User: Which surface does this nanobody cover on its target, a pilin from Gammaproteobacteria?

Target: MAKSQVSRAVSESGSLKTVIEDCLNNGKTTVGEAAGECAIGATGSNILDGAAQSGETLAAGTGVPQVTLANTGAATIVATFGNSASTALKSTPTTVTWTRTTDGTWTCESTAAEKYNSSACPAA

Starting nanobody: QVQLQESGGGLVQAGGSLRLSCAASGRTKKLKAMGWFRQAPGKEREFVATINLPIDVLYYTDSVKGRFTISRDNAKNTVYLQMNSLKPDDTAVYYCAATTTAYATYRYEYSYDYWGQGTQVTVSS

Backbone model:
């Protein structure tokens, strides 16, 4: 259960890379719902915590990854386990993080126990 | 595996300035954030400022916004807190904090694994 939930979090948070790339290509470096801001549009996940960042309506018991953008083109996506996630992932804040460098390279790392991680998102 | 050493504290009159430094040593290449907390006598330790190191995003508590500036040098192993327009309410022990874990926010004590010993800042009226 925990291993499949880590894989889900990697996939769910990784799906936001596309909207971030689009925002950065249009010079949008602030997350939000106002004109000129990056609207993330994330769908709530029952294994994540996190409030909506750009006006999304989330079902009860769901959360979204948290996006931070820099005006340099760097960015992070941090998925924090919560809600219906396995207790193995919730005893301390456990996260999956995607990081975009200024040259556009994305890497992934996880603070979950190594046995739950894939090679695509290794232990931090 | 990371050690933090603060410096730059002292006594200053209201309206004055101080610059705090925090040098990190040890396994610093995986640092995700460094920041400053403060604790006045008889109060809980509170967040002051932090920097998200991989992406250079700065964050401040409201009461210091516009007066304090967090920065780092090119080596990225030292962070500074420039404190201007100091008030008696800023009197506290200031602690440097760091983490190698990525979090959604770095405004809470639980985000930080490594702590300095603290440096006293006293602002006289």
């Amino acid at each position: 259960m925990a291993k499949s939930q880590v894989s889900r979090a990697v996939s769910e948070s990784g799906s936001l890379k596309t909207v971030i790339e689009d925002c950065l290509n249009n010079g949008k470096t602030t997350v939000g719902e106002a004109a000129g801001e990056c609207a993330i549009g994330a769908t709530g996940s029952n294994i994540l915590d996190g409030a909506a960042q750009s006006g999304e309506t989330l079902a009860a018991g769901t959360g979204v990854p948290q996006v931070t953008l820099a005006n340099t083109g760097a960015a992070t996506i941090v998925a924090t386990f919560g809600n219906s996630a396995s207790t193995a992932l919730k005893s301390t804040p456990t996260t999956v993080t995607w990081t975009r460098t200024t040259d556009g390279t994305w890497t992934c790392e996880s603070t979950a126990a190594e046995k739950y991680n894939s090679s695509a998102c290794p232990a931090a | 595996q990371v050690q933090l050493q603060e410096s730059g504290g002292g006594l200053v009159q209201a309206g004055g300035s101080l610059r705090l430094s925090c040098a990190a040593s040890g396994r610093t290449k995986k640092l995700k954030a460094m920041g400053w907390f403060r604790q006045a006598p008889g109060k809980e330790r509170e967040f002051v400022a932090t920097i998200n190191l991989p992406i250079d995003v700065l964050y401040y508590t409201d009461s210091v916004k516009g007066r304090f500036t967090i920065s780092r040098d090119n080596a990225k192993n030292t962070v500074y807190l420039q404190m201007n327009s100091l008030k008696p309410d800023d009197t506290a022990v200031y602690y440097c904090a760091a983490t190698t874990t990525a979090y959604a926010t770095y405004r809470y004590e639980y985000s930080y694994d490594y702590w300095g010993q603290g440096t006293q800042v006293t602002v006289s009226s």

Expert: It covers a face built mostly of beta strands, rich in threonine and alanine, along with nearby loop residues. All structures and binding outcomes here are computed, not measured. Numbering runs sequentially along each chain, not by an antibody scheme.

User: The first trial is Lys32Tyr+Ile55Met. Lys32 in CDR1 forms a salt bridge with target Glu109, and Ile55 in CDR2 rests on target Thr68, Ala74, Ala75 and Thr76. Is this a help, a hindrance, or neither?

Expert: A predicted hindrance, so the start remains the working design. No reliable pose emerges. Losing the charge pair or isoleucine's shape could be responsible.

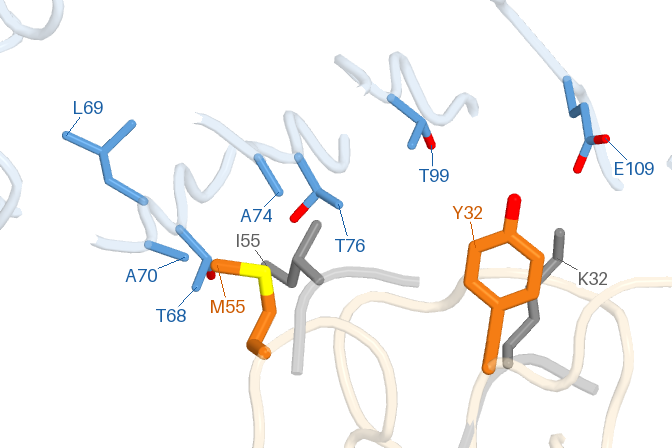
Lys32Tyr+Ile55Met is shown near target Glu109, Thr68 and Thr76, with old side chains gray, new ones orange and target residues blue. These views use one predicted model apiece and draw its polar contacts as dashes; only those that persist from model to model count as bonds in the text.

User: Pro54 in CDR2 only grazes target Thr99. Does Pro54Ser tend to improve or spoil binding?

Expert: It seems to do neither in the predictions, and proline stays. The variant's placement is uncertain, but the tie suggests that the ring is not essential.

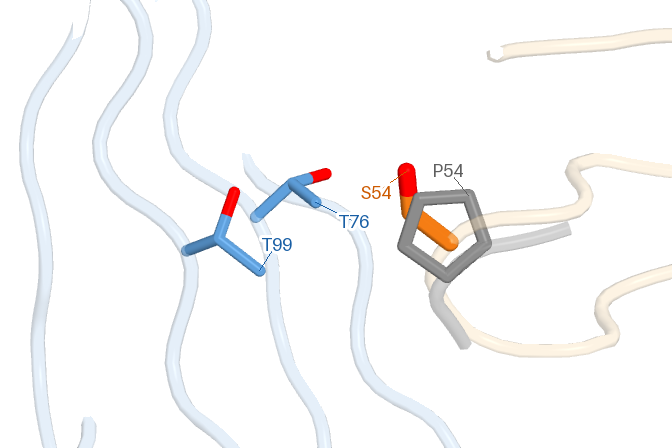
Pro54Ser is shown beside target Thr76 and Thr99.

User: Does Ile55Tyr alone, on that threonine and alanine patch, outperform the working design?

Expert: No, it is predicted to underperform, and no dependable pose is found. A large aromatic ring may fit poorly where compact isoleucine sits.

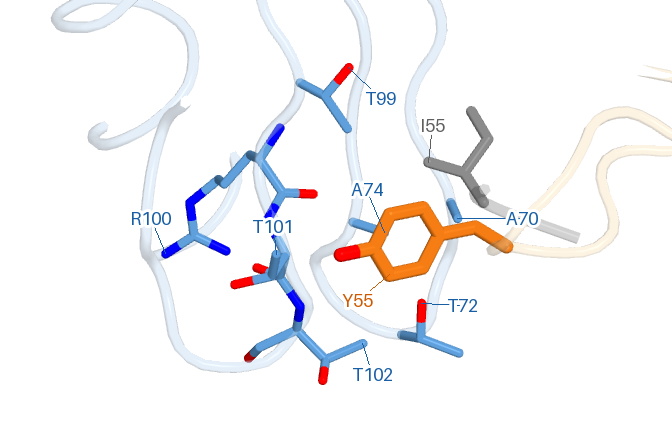
Ile55Tyr is laid onto the earlier pose near target Ala70, Ala74 and Thr99.

User: In CDR3, Ala104 lies against target Gln66, while Tyr110 has no lasting contact. Is Ala104Pro+Tyr110Glu better, worse, or the same?

Expert: Better, as modelled, and both are carried forward. Pro104 keeps target Gln66 and adds Val78, while Glu110 makes no stable contact. Proline may add nonpolar packing and stiffen the loop, though this trial cannot divide the credit.

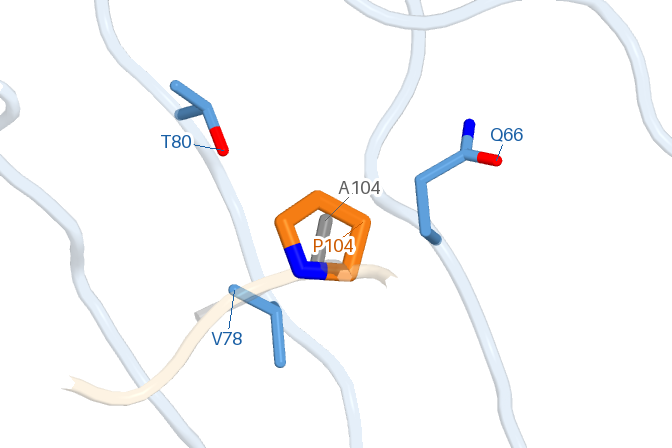
Ala104Pro is shown with target Gln66, Val78 and Thr80.

User: Lys30 in CDR1 leans on target Ala124 and hydrogen-bonds to its backbone. Is Lys30Leu an improvement?

Expert: No, it is a large predicted step backward, with no trustworthy pose. Leucine's side chain cannot donate a hydrogen bond, which may cost the binder its hold on the end of the target chain.

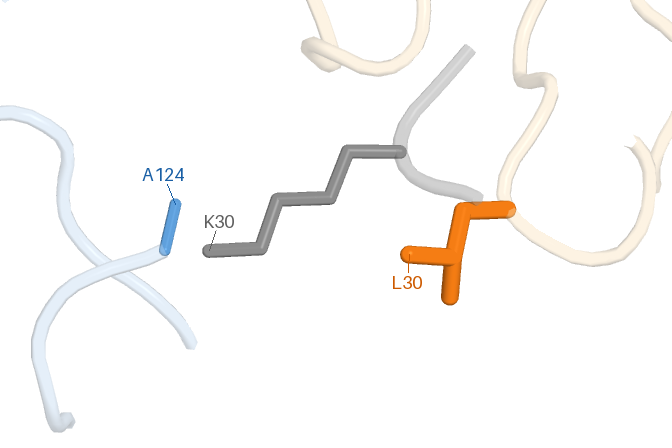
Lys30Leu is shown beside target Ala124.

User: In CDR3, Ala102 touches target Thr97 and makes a backbone hydrogen bond to Thr95, while Ser111 has no steady partner. Could Ala102His+Ser111Tyr boost binding?

Expert: Yes, it is expected to, and both join the working design. His102 keeps target Thr97 and loses the Thr95 bond, but lies against Glu109 and hydrogen-bonds to it. Tyr111 finds no steady partner here. Histidine's longer reach may help, though its effect is not isolated.

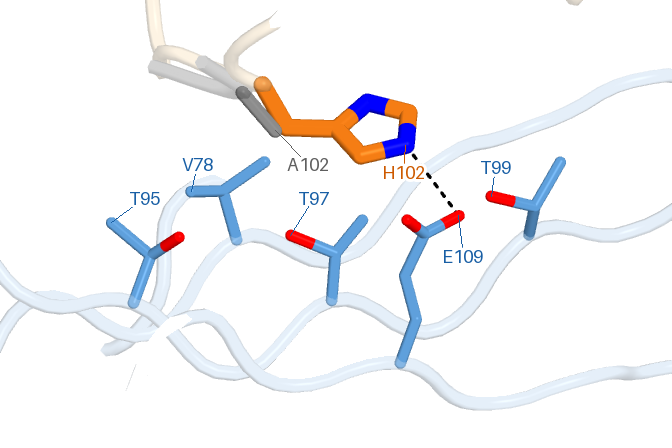
Ala102His is shown with target Thr95, Thr97 and Glu109.

User: Lys32Arg+Ile55His+Pro104Thr alters the bridge to target Glu109, the contact around Ala74, and the packing against Gln66 and Val78. What is your verdict?

Expert: A major hindrance to predicted binding. Without a credible pose, the contacts cannot show which substitution is responsible.

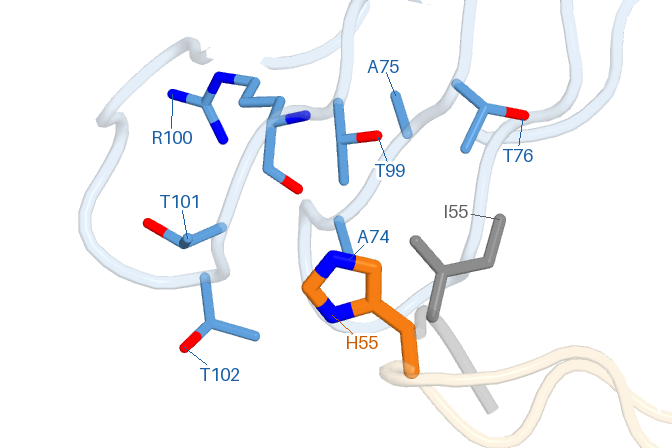
Ile55His is laid onto the earlier pose near target Ala74, Ala75 and Thr76.

User: His102 meets target Thr97 and Glu109. Does His102Gln tend to improve or spoil binding?

Expert: It tends to spoil it in the predictions. Gln102 retains only target Thr97. Giving up the Glu109 contact with nothing in exchange plausibly explains the drop.

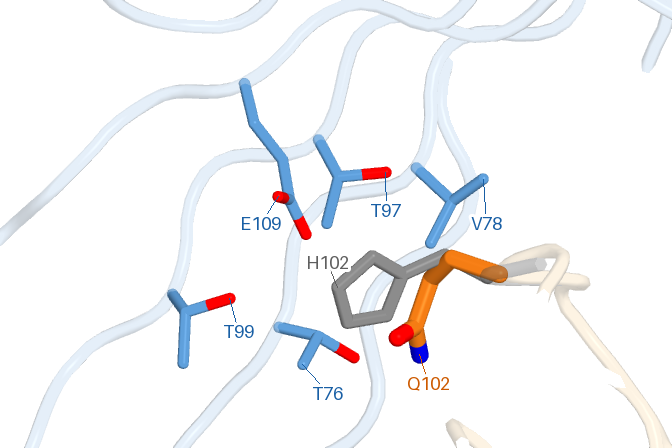
His102Gln is shown with target Thr97 and Glu109.

User: Lys32 pairs with target Glu109, whereas the binder's own Arg107 and Glu109, in CDR3, have no regular target contact. Does Lys32Arg+Arg107Tyr+Glu109Pro outperform the working design?

Expert: Yes, it is predicted to, and all three are kept. Arg32 preserves the salt bridge, Tyr107 and Pro109 gain no steady contact, and His102 loses its hydrogen bond to target Glu109. These contacts do not explain the gain.

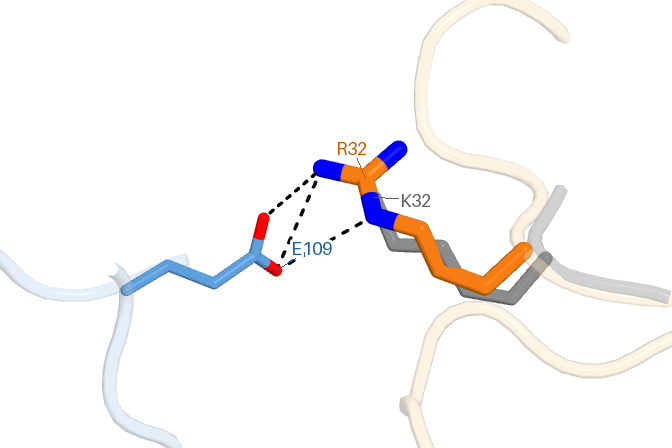
Lys32Arg is shown beside target Glu109.

User: Pro104 sits against target Gln66 and Val78. Is Pro104Thr alone better, worse, or the same?

Expert: Far worse, as computed. Yet Thr104 touches the same residues, and His102 even regains its bond to target Glu109. Proline's value may therefore lie in restraining the loop's backbone.

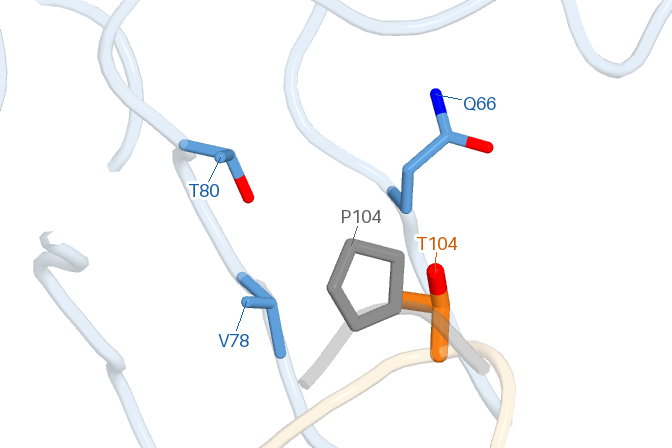
Pro104Thr is shown with target Gln66, Val78 and Thr80.

User: Arg32 bridges to target Glu109, Val57 in CDR2 covers target Thr68 and Ala70, and Tyr111 lacks a stable contact. Is Arg32Asn+Val57Ala+Tyr111Phe an improvement?

Expert: No, predicted binding takes a long step backward, and the pose is unresolved. Asparagine lacks the charge for a salt bridge, and alanine offers less packing surface than valine. Either could contribute.

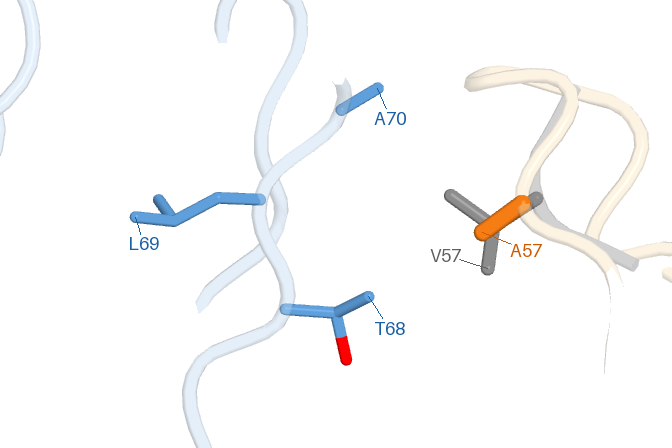
Val57Ala is shown with target Thr68, Leu69 and Ala70.

User: Could Val57Leu+Pro104Lys boost binding, given that valine meets target Thr68 and Ala70, and proline meets Gln66 and Val78?

Expert: No, it is expected to reduce binding sharply, and the binder cannot be placed reliably. Losing proline's restraint may be enough, so leucine's own effect remains unknown.

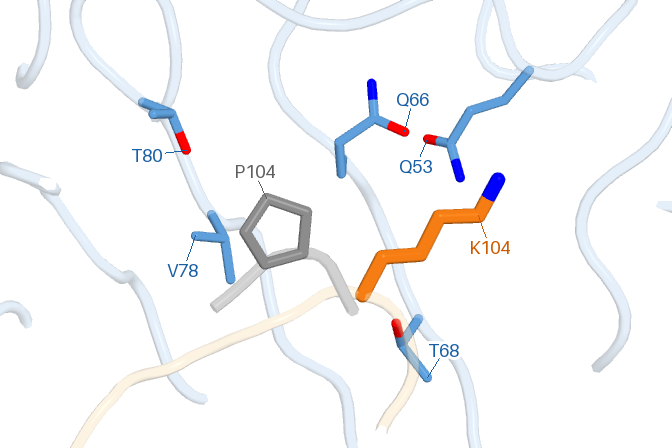
Pro104Lys is shown with target Gln66, Thr68 and Val78.

User: Lys30 bonds to the backbone of target Ala124, and Tyr103 in CDR3 brushes target Val78 and Pro93. Is Lys30Val+Tyr103Asp a help, a hindrance, or neither?

Expert: A severe hindrance in the predictions, with no settled pose. Valine, like leucine, cannot supply lysine's hydrogen bond, and aspartate may be ill suited to nonpolar neighbours.

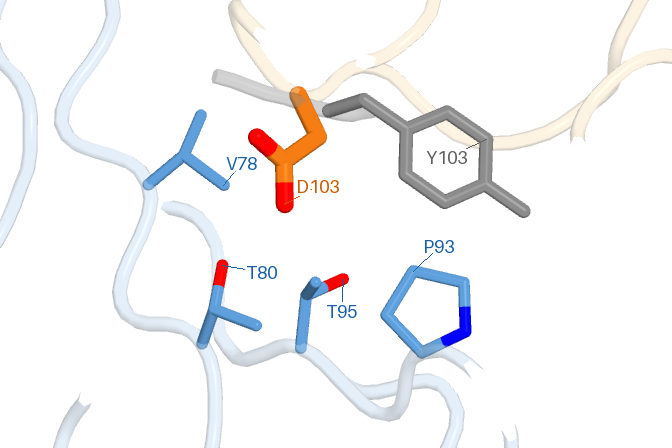
Tyr103Asp is laid onto the earlier pose near target Val78 and Pro93.

User: Ile55 still covers target Thr68, Ala74, Ala75 and Thr76, and Tyr111 has no persistent contact. Does Ile55Leu+Tyr111Thr outperform the working design?

Expert: No, it is predicted to underperform badly. Leu55 reaches the same residues, but Val57 loses target Thr68. Moving the side chain's branch point may disturb CDR2 packing, or removing Tyr111 may matter indirectly.

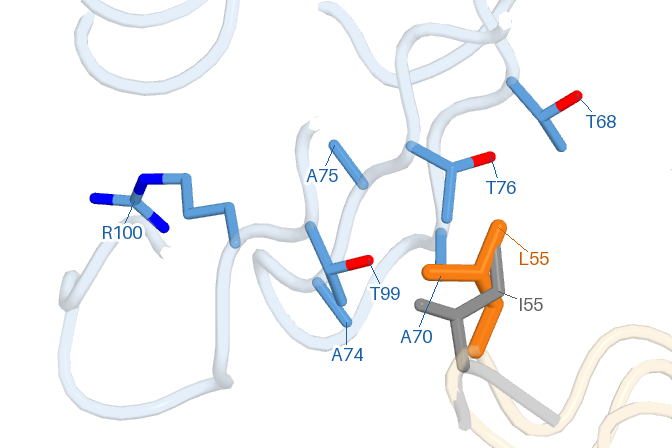
Ile55Leu is shown with target Thr68, Ala74, Ala75 and Thr76.

User: Arg32Leu+Tyr103Pro replaces the partner of target Glu109 and a light contact with Val78 and Pro93. Better, worse, or the same?

Expert: Far worse, as modelled, and no convincing pose appears. Leucine cannot pair with a carboxylate, and proline could distort CDR3, but the effects cannot be separated.

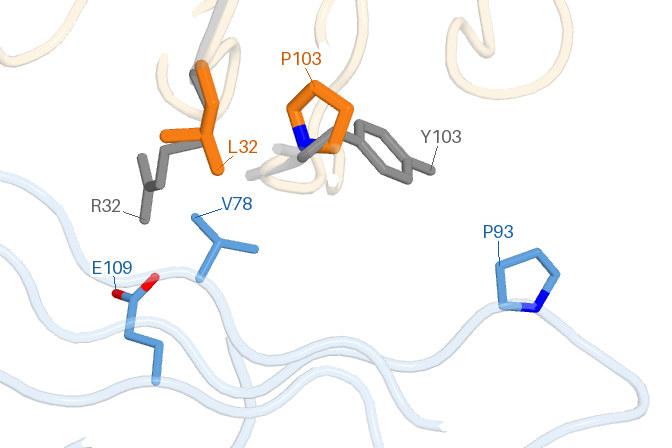
Arg32Leu+Tyr103Pro is shown with target Val78, Pro93 and Glu109.

User: His102 rests against target Thr97 and Glu109, while Tyr103 skims Val78 and Pro93 on the target. Is His102Met+Tyr103Arg an improvement?

Expert: No, it is predicted to be on par, and neither is kept. Met102 touches target Thr76 and Thr97 and makes a backbone hydrogen bond to Thr95, perhaps offsetting the lost Glu109 contact. Arg103 skims the same residues as tyrosine.

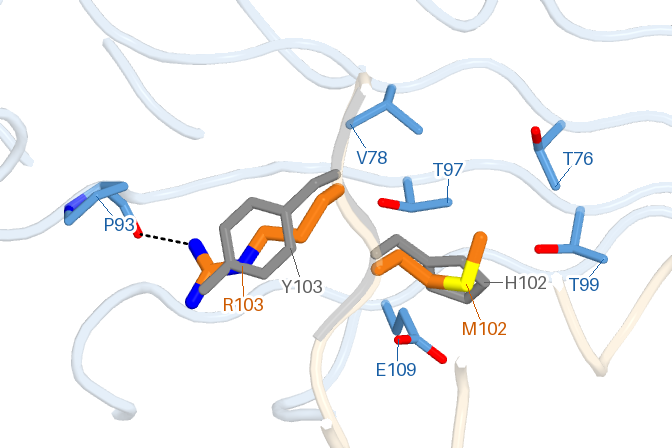
His102Met+Tyr103Arg is shown with target Thr76, Val78, Pro93 and Thr97.

User: The binder's Thr101, in CDR3, only just reaches target Thr95 and Thr111. Could Thr101Ala boost binding?

Expert: Yes, it boosts predicted binding and enters the working design. Ala101 grazes only target Thr111, while His102 stops packing against target Glu109 and Pro104 against Val78. The contacts do not account for the gain, though a smaller side chain might let the loop settle more easily.

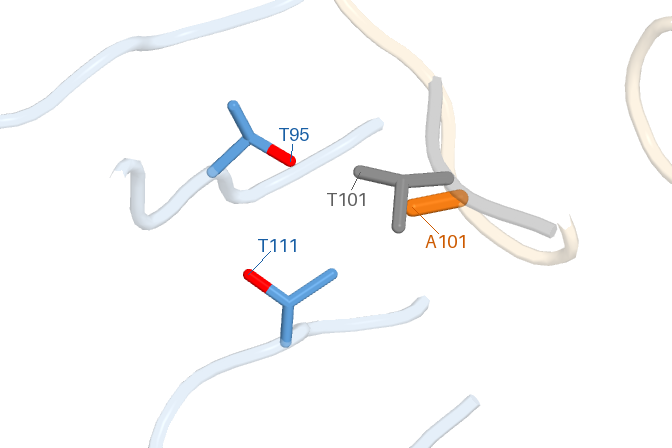
Thr101Ala is shown with target Thr95 and Thr111.

User: Pro54 lightly touches target Thr99, and Tyr108 in CDR3 has no consistent contact. What is your verdict on Pro54Lys+Tyr108Pro?

Expert: A large predicted hindrance. Neither new residue engages the target steadily, although His102, Tyr103 and Pro104 gain packing against target Glu109, Pro93 and Val78, respectively. Those gains leave the result unexplained, but removing one proline and adding another could upset the loops.

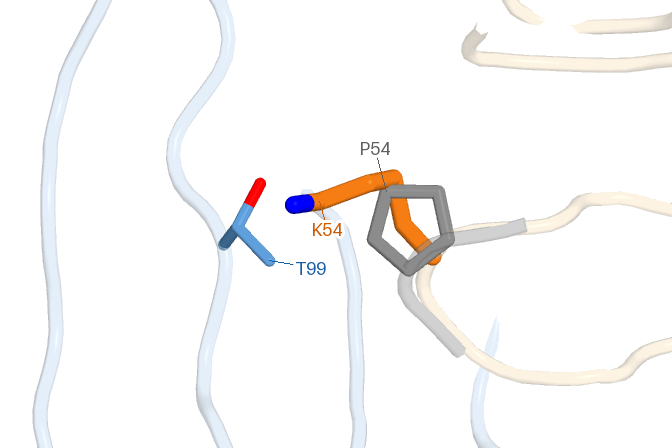
Pro54Lys is shown beside target Thr99.

User: Which design comes out best overall?

Expert: The one carrying Lys32Arg+Thr101Ala+Ala102His+Ala104Pro+Arg107Tyr+Glu109Pro+Tyr110Glu+Ser111Tyr. It is predicted to bind far better than the start, with a confidently modelled interface.

Final nanobody: QVQLQESGGGLVQAGGSLRLSCAASGRTKKLRAMGWFRQAPGKEREFVATINLPIDVLYYTDSVKGRFTISRDNAKNTVYLQMNSLKPDDTAVYYCAATTAHYPTYYYPEYYDYWGQGTQVTVSS

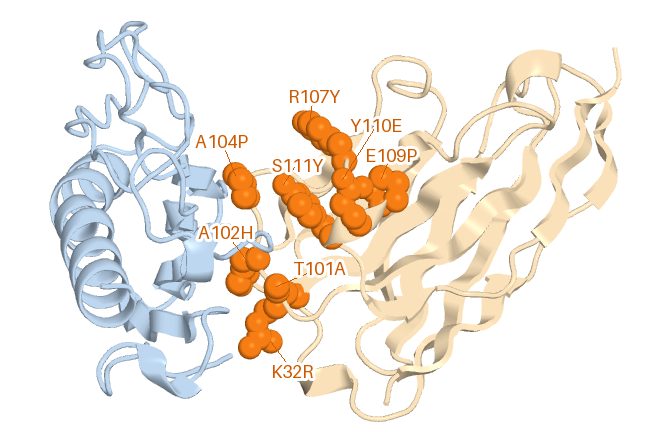
The whole final complex shows the target in pale blue and the binder in pale orange, with side chains that differ from the start as orange spheres.

User: What does this target want from a binder?

Expert: The predictions favor a positive side chain at binder position 32, facing target Glu109, and lysine at 30, within reach of the backbone of target Ala124. In CDR2 they favor compact, beta-branched nonpolar residues: Ile55 over target Thr68, Ala74, Ala75 and Thr76, and Val57 over Thr68 and Ala70, although Val57 is never varied alone.

In CDR3 they favor small alanine at 101 and rigid proline at 104, against target Gln66. In the final model, His102 lies on target Thr97 and hydrogen-bonds to Glu109 and, through the backbone, to Thr95. Methionine there performs comparably when accompanied by Arg103. Tyr111 ends up against target Pro93.

The predictions argue against leucine at 30, tyrosine at 55, glutamine at 102 and threonine at 104, each unfavorable alone. They also disfavor every tested combination that removes the charge at 32 or replaces Ile55, even with a residue as similar as leucine.